Researcher: The target is a Bro-N domain-containing protein, with this sequence: MEKKSQIALFEGKKIRRSWDEKTEKWFFSVVDVVAVLSDSDNPPVYWRVLKKRLLNEGSNETVTKCNGLKMPAADGKMRITDMADTETMFRIIQSIPSPKAEPFKLWLARIGYERVEEAVDPELAINRARRTCCRESEKRN

The starting minibinder has this sequence: NPSELTEAQKKLLADMVIMAADEIMRRVARRIRERASGEERRRRLLRSIFALAFITYEMLRRAGFTREEALEVARTVKDMSLEASGLNQ

Predicted structure:
């Protein structure tokens, strides 16, 4: 069966990804994400320019959190590719000069990620309630 | 035009949501396996898997995905989570 592709309703190339056992996080190819969001004819060059801008703007932490990992390229050869976890990726997306979509994507994914785990794991919800009860009372606003 | 996702952007968002769900489910499943066994473990795992799939559906609907699109992603999350949890055996 050739059904390794996740979504049958959506056309497009897969975003290269790698699971990191130490941090238990997925890392995504920055160039692949940039290719989607910028519509650039040359995504690696676009990323290189964007990375330089991030450094100039003082966002050094975002750039240093990218890991260079060997990943299959379009020609099938393994090449060093900048990879970022979800949080870092959203910060990179925020810097792309396409501001119309960035705030929506960042808010939706970031807030949902933390809240989704609590909704799925009652133990986390109980632990959060204990911490809130001991430190401060929450307001309903 | 700034309020609408292109088809490529929907694919990107879906991919990121699916992988985030995988991270969450791996941690949740590990905690359940540590605290429960047998039938109780199976019940807790199933409950968590379907809750995650439902939340995935709701999040994508709010992002502008159609019902069919959001259902397909939610089904993908459910199927991946079932397989990762060993419940498809």
């Amino acid at each position: 069966m050739e059904k390794k592709s996740q979504i049958a309703l959506f056309e497009g190339k897969k975003i290269r990804r790698s699971w990191d056992e130490k941090t238990e996080k997925w890392f995504f190819s920055v160039v692949d994400v940039v290719a989607v969001l910028s519509d650039s004819d040359n995504p690696p060059v676009y990323w290189r320019v964007l990375k330089k801008r991030l450094l100039n703007e003082g966002s050094n932490e975002t750039v240093t959190k990218c890991n260079g990992l060997k990943m299959p390229a379009a020609d099938g050869k393994m090449r060093i590719t900048d990879m970022a976890d979800t949080e870092t990726m959203f910060r990179i997306i925020q810097s792309i000069p396409s501001p119309k979509a960035e705030p929506f994507k960042l808010w939706l994914a970031r807030i949902g990620y933390e809240r989704v785990e609590e909704a799925v794991d009652p133990e986390l919800a109980i632990n959060r309630a204990r911490r809130t009860c001991c430190r401060e009372s929450e307001k309903r606003n | 035009n700034p309020s609408e996702l292109t088809e490529a952007q929907k694919k990107l968002l879906a991919d990121m949501v699916i992988m985030a769900a995988d991270e969450i489910m791996r941690r949740v499943a590990r905690r359940i396996r540590e605290r429960a066994s047998g039938e109780e473990r199976r019940r807790r795992l199933l409950r968590s898997i379907f809750a995650l799939a439902f939340i995935t559906y709701e999040m994508l609907r709010r992002a502008g995905f159609t019902r069919e699109e959001a259902l397909e992603v939610a089904r993908t999350v459910k199927d991946m989570s079932l397989e990762a949890s060993g419940l498809n055996q």

Modeller: All structures and binding outcomes here are computed predictions, not measurements.

Researcher: Binder R35, in helix 1, lies against target E123 and forms a salt bridge with it. How does R35K look for binding?

Modeller: Unremarkable, with predicted binding about the same. The lysine only grazes E123, which suggests that this salt bridge contributes little. The starting design remains the parent, the best so far and the base for each new mutant.

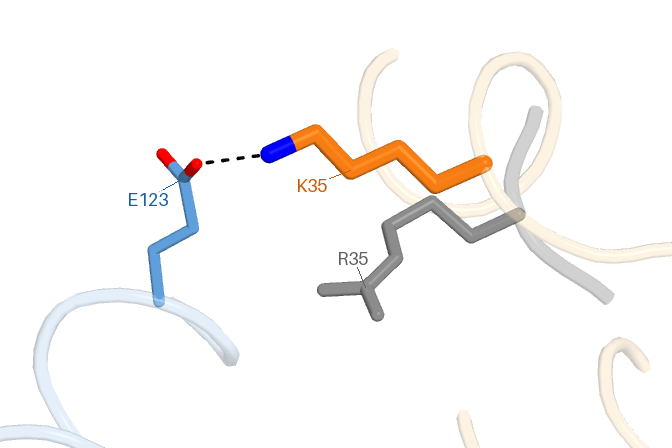
R35K beside target E123, with the old side chain gray, the new one orange and the target blue. Only one of the repeated predictions is pictured each time, with dashes for its possible hydrogen bonds; only those that persist from model to model count as bonds in the text.

Researcher: Binder K10, also in helix 1, has no stable contact with the target. Does the K10H mutant enhance binding?

Modeller: No, modelled binding is essentially unaltered, so the parent stays. The pose shifts and binder R27 reaches target E24, but the histidine finds no lasting partner either, which may be why the substitution matters so little.

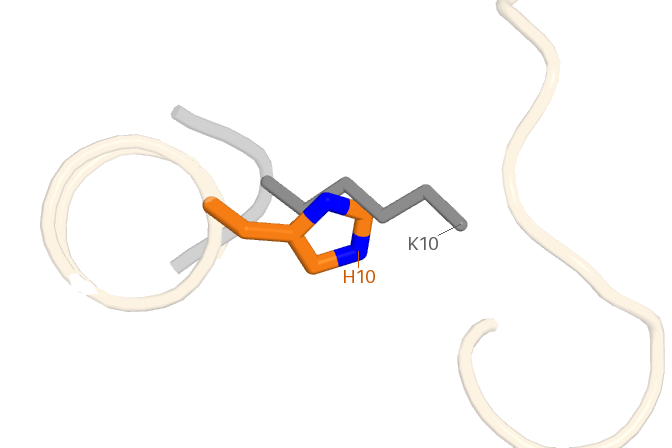
K10H, with the old binder overlaid on the new pose and no target residue near enough to draw.

Researcher: Binder R27, in helix 1, hydrogen-bonds to target Y113 and pairs with target E117. Does R27A disrupt association?

Modeller: Yes, association is predicted to suffer, so we keep the arginine. Alanine holds neither partner, the pose moves, and the links from binder R31 to target D121 and binder S48 to target V120 disappear. The long, charged side chain probably helps seat this whole region.

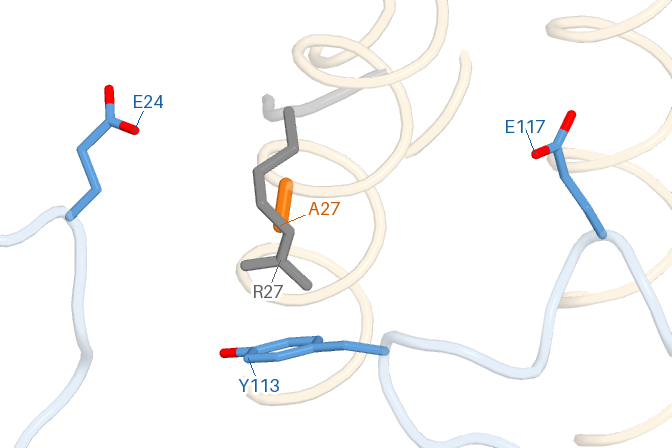
R27A with target E24, Y113 and E117.

Researcher: Binder M19, midway along helix 1, rests on target R17, W26 and F28. Does M19A strengthen binding?

Modeller: Yes, it strengthens predicted binding, and this mutant becomes the parent. Alanine still meets both aromatic residues, while binder D15 now packs against target R17 and binder K11 against target G12. A smaller side chain may let the helix settle more snugly.

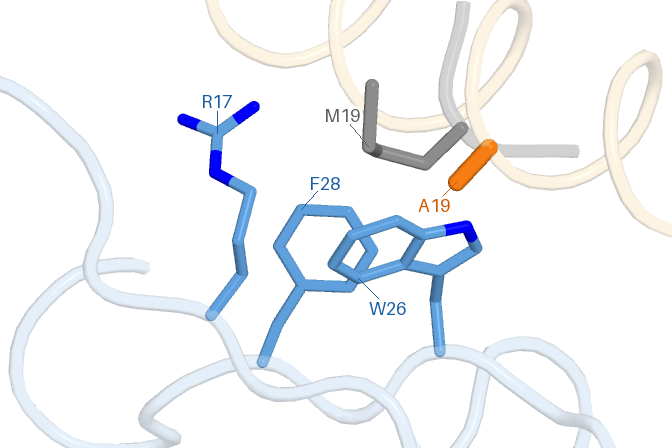
M19A with target R17, W26 and F28.

Researcher: In this parent, binder K10 leans on target F10. How does K10A look?

Modeller: Neutral, with computed binding about level, so it is not adopted. Alanine gives up the F10 contact, and the salt bridge from binder R35 to target E123 also goes. As with histidine here, the result suggests that the lysine is dispensable.

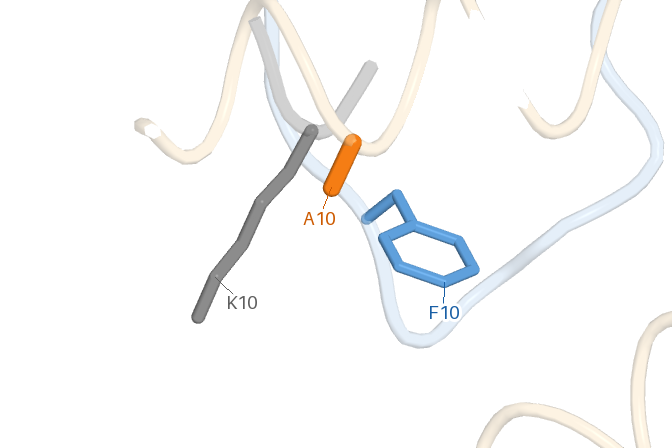
K10A with target F10.

Researcher: Binder A63, in helix 2, contacts target W107, and binder M80, in helix 3, brushes target S5. Do A63F and M80H together enhance binding?

Modeller: No, they reduce predicted binding, and neither is kept. The phenylalanine lies against target W107 and R110, while the histidine meets S5 and hydrogen-bonds to the backbone of target K4. Packing against target I111, V116 and D121 is lost elsewhere, which may outweigh those gains. Neither substitution can be blamed alone.

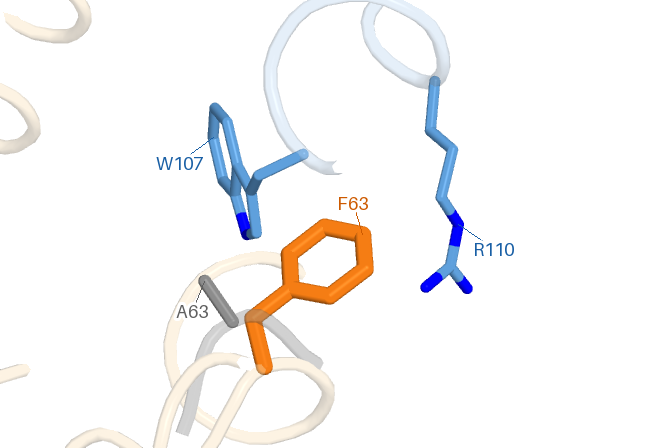
A63F with target W107 and R110.

Researcher: Binder K11, in helix 1, sits against target F10 and G12, near the like charge of target R17. Does K11Y disrupt association?

Modeller: Yes, modelled association weakens, and the lysine stays. Tyrosine only skims target L9, F10 and K13, and binder K10 and F65 both lose hold of F10. Removing the charge repulsion apparently does not make up for a ring that fits this loop poorly.

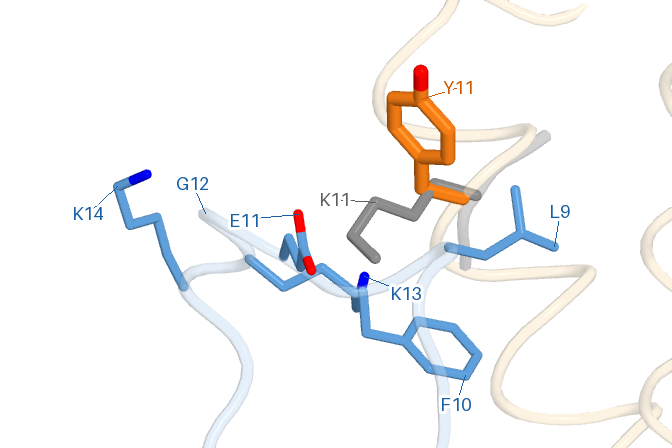
K11Y with the target stretch from L9 to K14.

Researcher: Binder E7, near the start of helix 1, lightly touches target L9 and F10. Does E7P strengthen binding?

Modeller: Yes, binding is predicted to be stronger, so E7P joins M19A in the parent. Proline merely grazes target E11, and binder R35 loses its salt bridge to target E123, so the contacts do not explain the gain. Proline often suits the first turn of a helix and might steady it here.

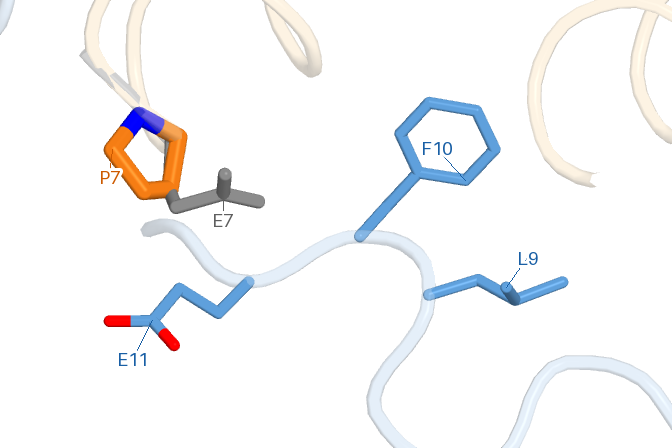
E7P with target L9, F10 and E11.

Researcher: Binder R31, in helix 1, forms salt bridges with target E117 and D121. How does R31K look for binding?

Modeller: Poor; predicted binding deteriorates, and the parent stands. Lysine keeps only the bridge to D121. The charge is the same, but arginine's broad guanidinium group is probably better able to span two carboxylates.

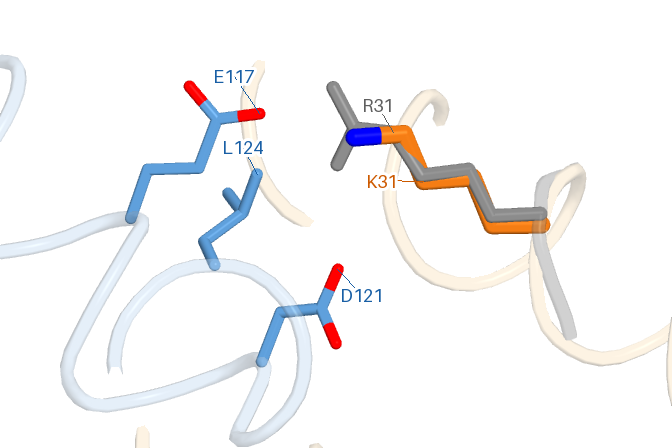
R31K with target E117, D121 and L124.

Researcher: Binder D15, in helix 1, lies against target R17 in a salt bridge. Does the D15N mutant enhance binding?

Modeller: No, it reduces computed binding and is set aside. Asparagine hydrogen-bonds to R17 but cannot pair with its charge. Since the two side chains are nearly the same size, the negative charge is likely what counts.

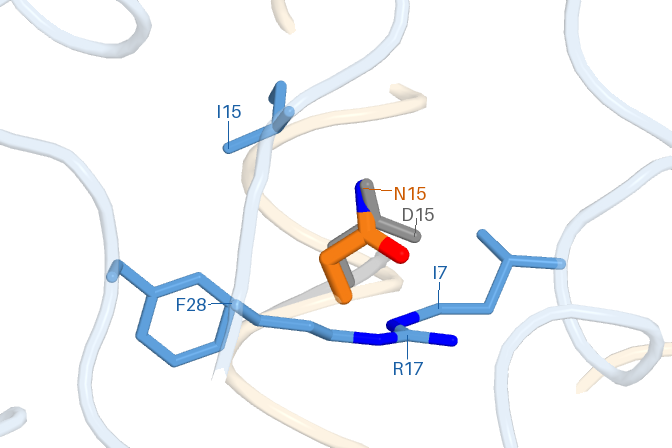
D15N with target I7, I15, R17 and F28.

Researcher: In the current parent, binder R27 pairs with target E117. Does R27L disrupt association?

Modeller: Yes, predicted association falls sharply, so arginine stays. Leucine hardly reaches target Y113, the pose shifts, and binder R31 loses target D121. Alanine and leucine both remove the bridge to E117, which suggests that hydrophobic bulk cannot stand in for this charge.

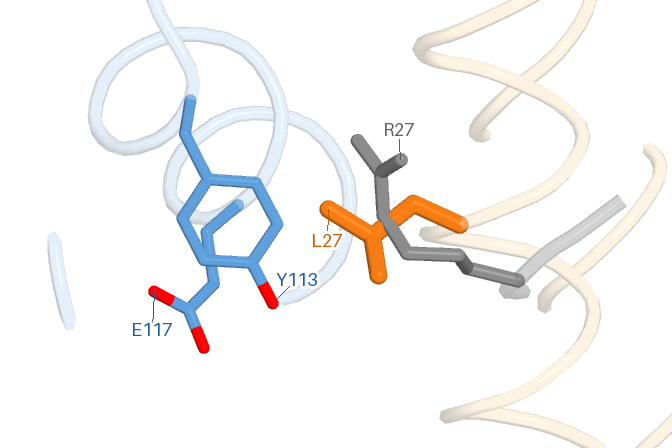
R27L with target Y113 and E117.

Researcher: Binder R31 bridges target E117 and D121, and binder I55, in helix 2, rests on target V116. Does combining R31H and I55M strengthen binding?

Modeller: No, modelled binding gets weaker, and the pair is dropped. Histidine has no lasting target contact, while methionine meets target A119 instead of V116. Losing both salt bridges is a plausible cause, in line with R31K, but I55M may contribute too.

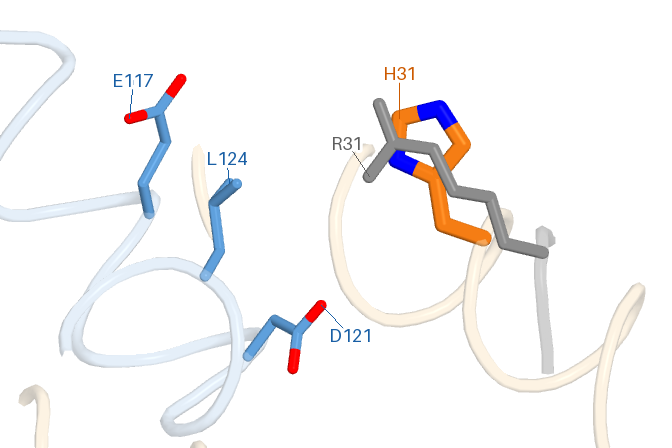
R31H with target E117, D121 and L124.

Researcher: Binder A19 nestles against target W26 and F28. How does A19I look?

Modeller: Very poor; predicted binding deteriorates greatly, and alanine is retained. No reliable bound arrangement emerges, so there are no new contacts to interpret. My inference is that space is tight: alanine fits, flexible methionine adapts at a cost, and isoleucine, branched next to the backbone, cannot.

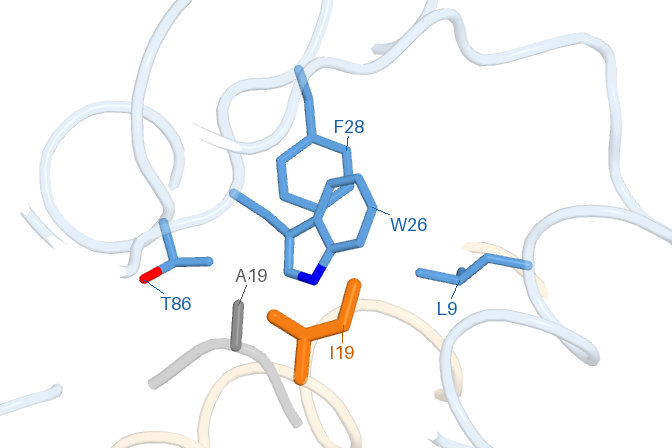
A19I with target L9, W26, F28 and T86.

Researcher: In helix 2, binder R47 has no stable target partner and binder L52 contacts target V120. Do R47S and L52M together enhance binding?

Modeller: No, they reduce expected binding, so the parent is unchanged. Serine also lacks a steady partner, while methionine touches both V116 and V120 on the target. These contacts do not account for the decline, and the two substitutions' effects cannot be separated.

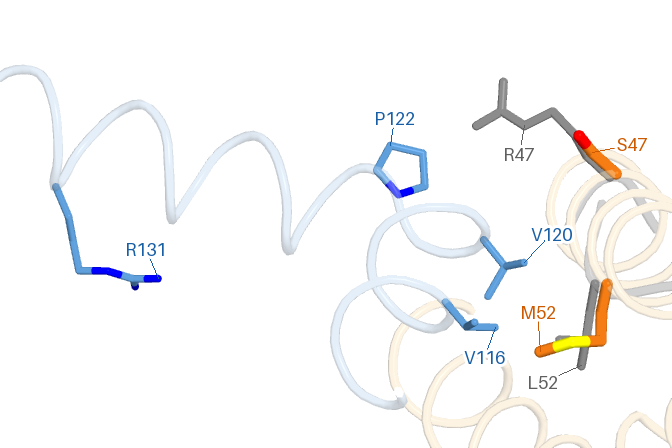
L52M and R47S with target V116, V120, P122 and R131.

Researcher: Binder S48, in helix 2, hydrogen-bonds to the backbone of target V120. Does S48M disrupt association?

Modeller: Yes, severely in the prediction, so serine stays. Methionine makes no stable contact, binder I24 and R27 both lose target E117, and binder A20 loses target Y113. A small hydroxyl side chain seems to pin the end of the target helix, where a longer, nonpolar one may disturb the neighbouring contacts.

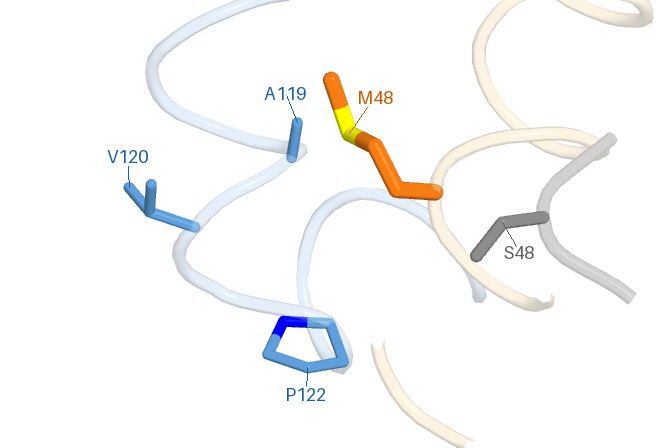
S48M with target A119, V120 and P122.

Researcher: Binder E23, in helix 1, lies along target K25 and hydrogen-bonds to the backbone of target W26. Does E23R strengthen binding?

Modeller: No, computed binding gets far weaker, and we keep the glutamate. Arginine still touches K25 but brings two positive charges together and loses the backbone bond. Binder D22 also loses its hydrogen bond to W26. Repulsion and lost bonds probably outweigh a new salt bridge from binder R26 to target E24.

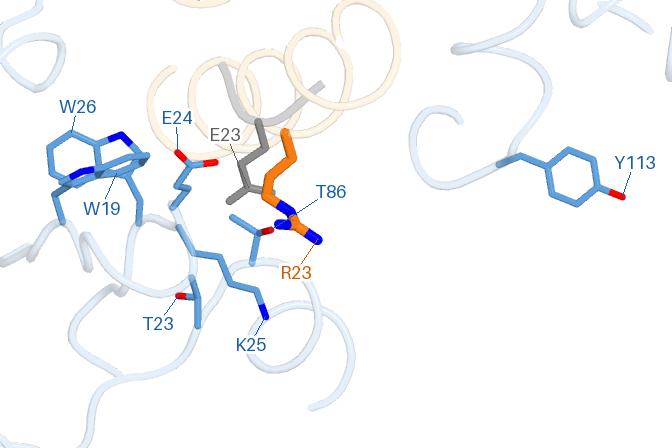
E23R with nearby target residues, including W19, E24, K25 and W26.

Researcher: Binder Q9, early in helix 1, contacts target L37 and hydrogen-bonds to the backbone of target K100. How does Q9N look for binding?

Modeller: Very poor; predicted binding drops steeply, and glutamine is retained. Asparagine rests on target F104 but makes neither of those contacts, and binder A63 parts from target W107. The same amide on a chain one carbon shorter probably cannot reach the K100 backbone.

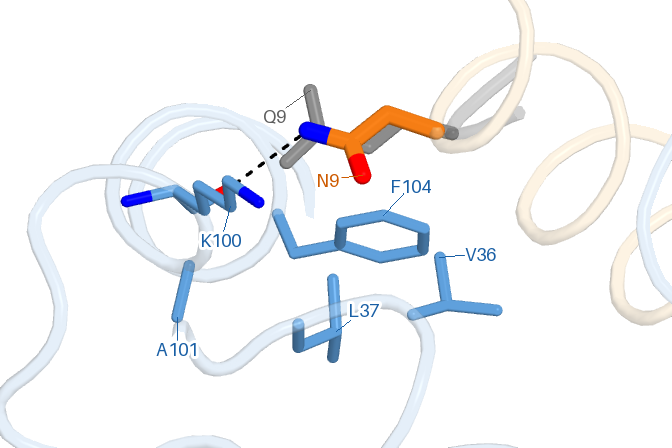
Q9N with target V36, L37, K100, A101 and F104.

Researcher: Binder I24, in helix 1, fits against target V116 and E117. Does the I24F mutant enhance binding?

Modeller: No, it reduces modelled binding and is not carried forward. Phenylalanine keeps only V116, while binder R31 loses its bridge to E117 and binder A20 leaves target Y113. The ring may be too bulky to sit beside that charged network.

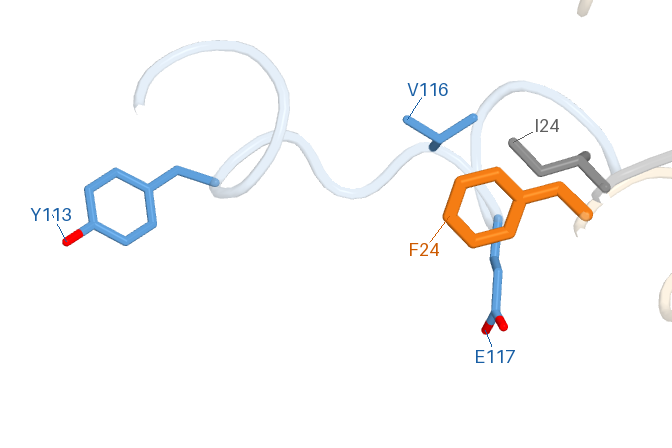
I24F with target Y113, V116 and E117.

Researcher: In helix 1, binder A20 touches target Y113 and binder R26 lies on target W19. Do A20E and R26H together disrupt association?

Modeller: No, association is predicted to improve, and both enter the parent. Glutamate keeps Y113 and adds a hydrogen bond to target T86, while histidine contacts target W19 and E24. Binder D22 and R35 gain salt bridges to target K3 and D121 respectively, and binder E72 bonds to the backbone of target A8. This wider polar network may explain the gain, though neither substitution can take the credit alone.

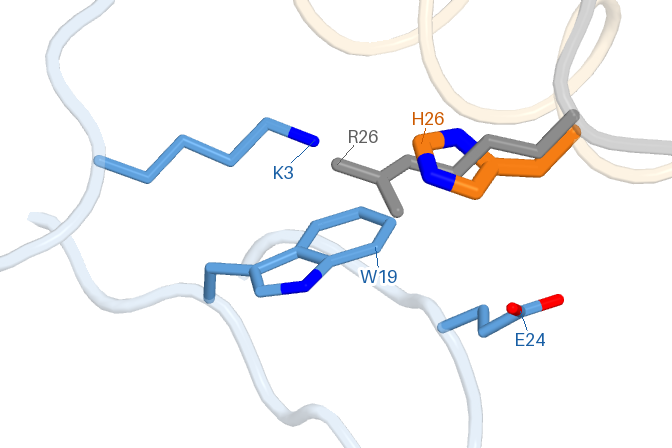
R26H with target K3, W19 and E24.

Researcher: Which design comes out best overall?

Modeller: The one carrying E7P, M19A, A20E and R26H, whose predicted binding is far better than the start's, with a confidently modelled interface. Its sequence is: NPSELTPAQKKLLADMVIAEADEIMHRVARRIRERASGEERRRRLLRSIFALAFITYEMLRRAGFTREEALEVARTVKDMSLEASGLNQ

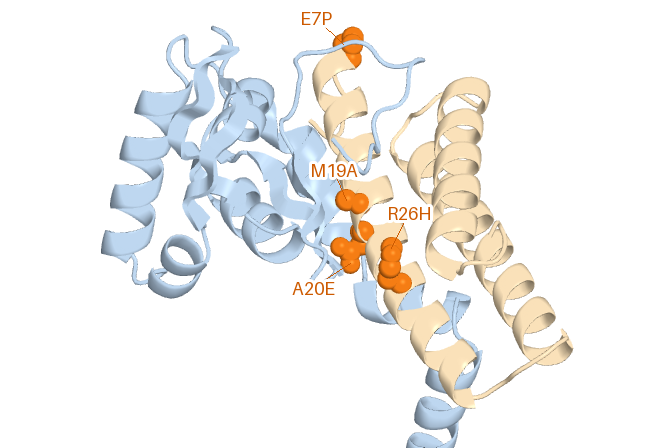
The final complex, with the target pale blue, the binder pale orange and the side chains that differ from the start as orange spheres.

Researcher: What does this target want from a binder?

Modeller: The predictions favor a long first helix with a hydrophobic centre and precisely placed polar groups. Binder L12 and M16 cover a patch that includes target V33, L37, M89, F90 and F104, though no mutant tests them. Nearby, binder position 19 does best as a small alanine against target W26 and F28, and position 24 prefers isoleucine to phenylalanine.

Among the charges, the predictions favor arginines at binder positions 27 and 31 facing target E117 and D121, aspartate at 15 facing target R17, and glutamate at 23 beside target K25. Binder Q9 and S48 appear to supply the lengths needed for hydrogen bonds to the target backbone at K100 and V120. Proline at binder position 7 is favored, as is the E20 and H26 pair, while positions 10 and 35 tolerate the substitutions tried.

The changes to avoid most, given their large predicted losses, are isoleucine at binder position 19, a positive charge at 23, leucine at 27, a shorter amide at 9 and a long nonpolar side chain at 48. Even conservative substitutions such as D15N and R31K are expected to weaken binding, so reach, shape and charge all need to match the partner on the target.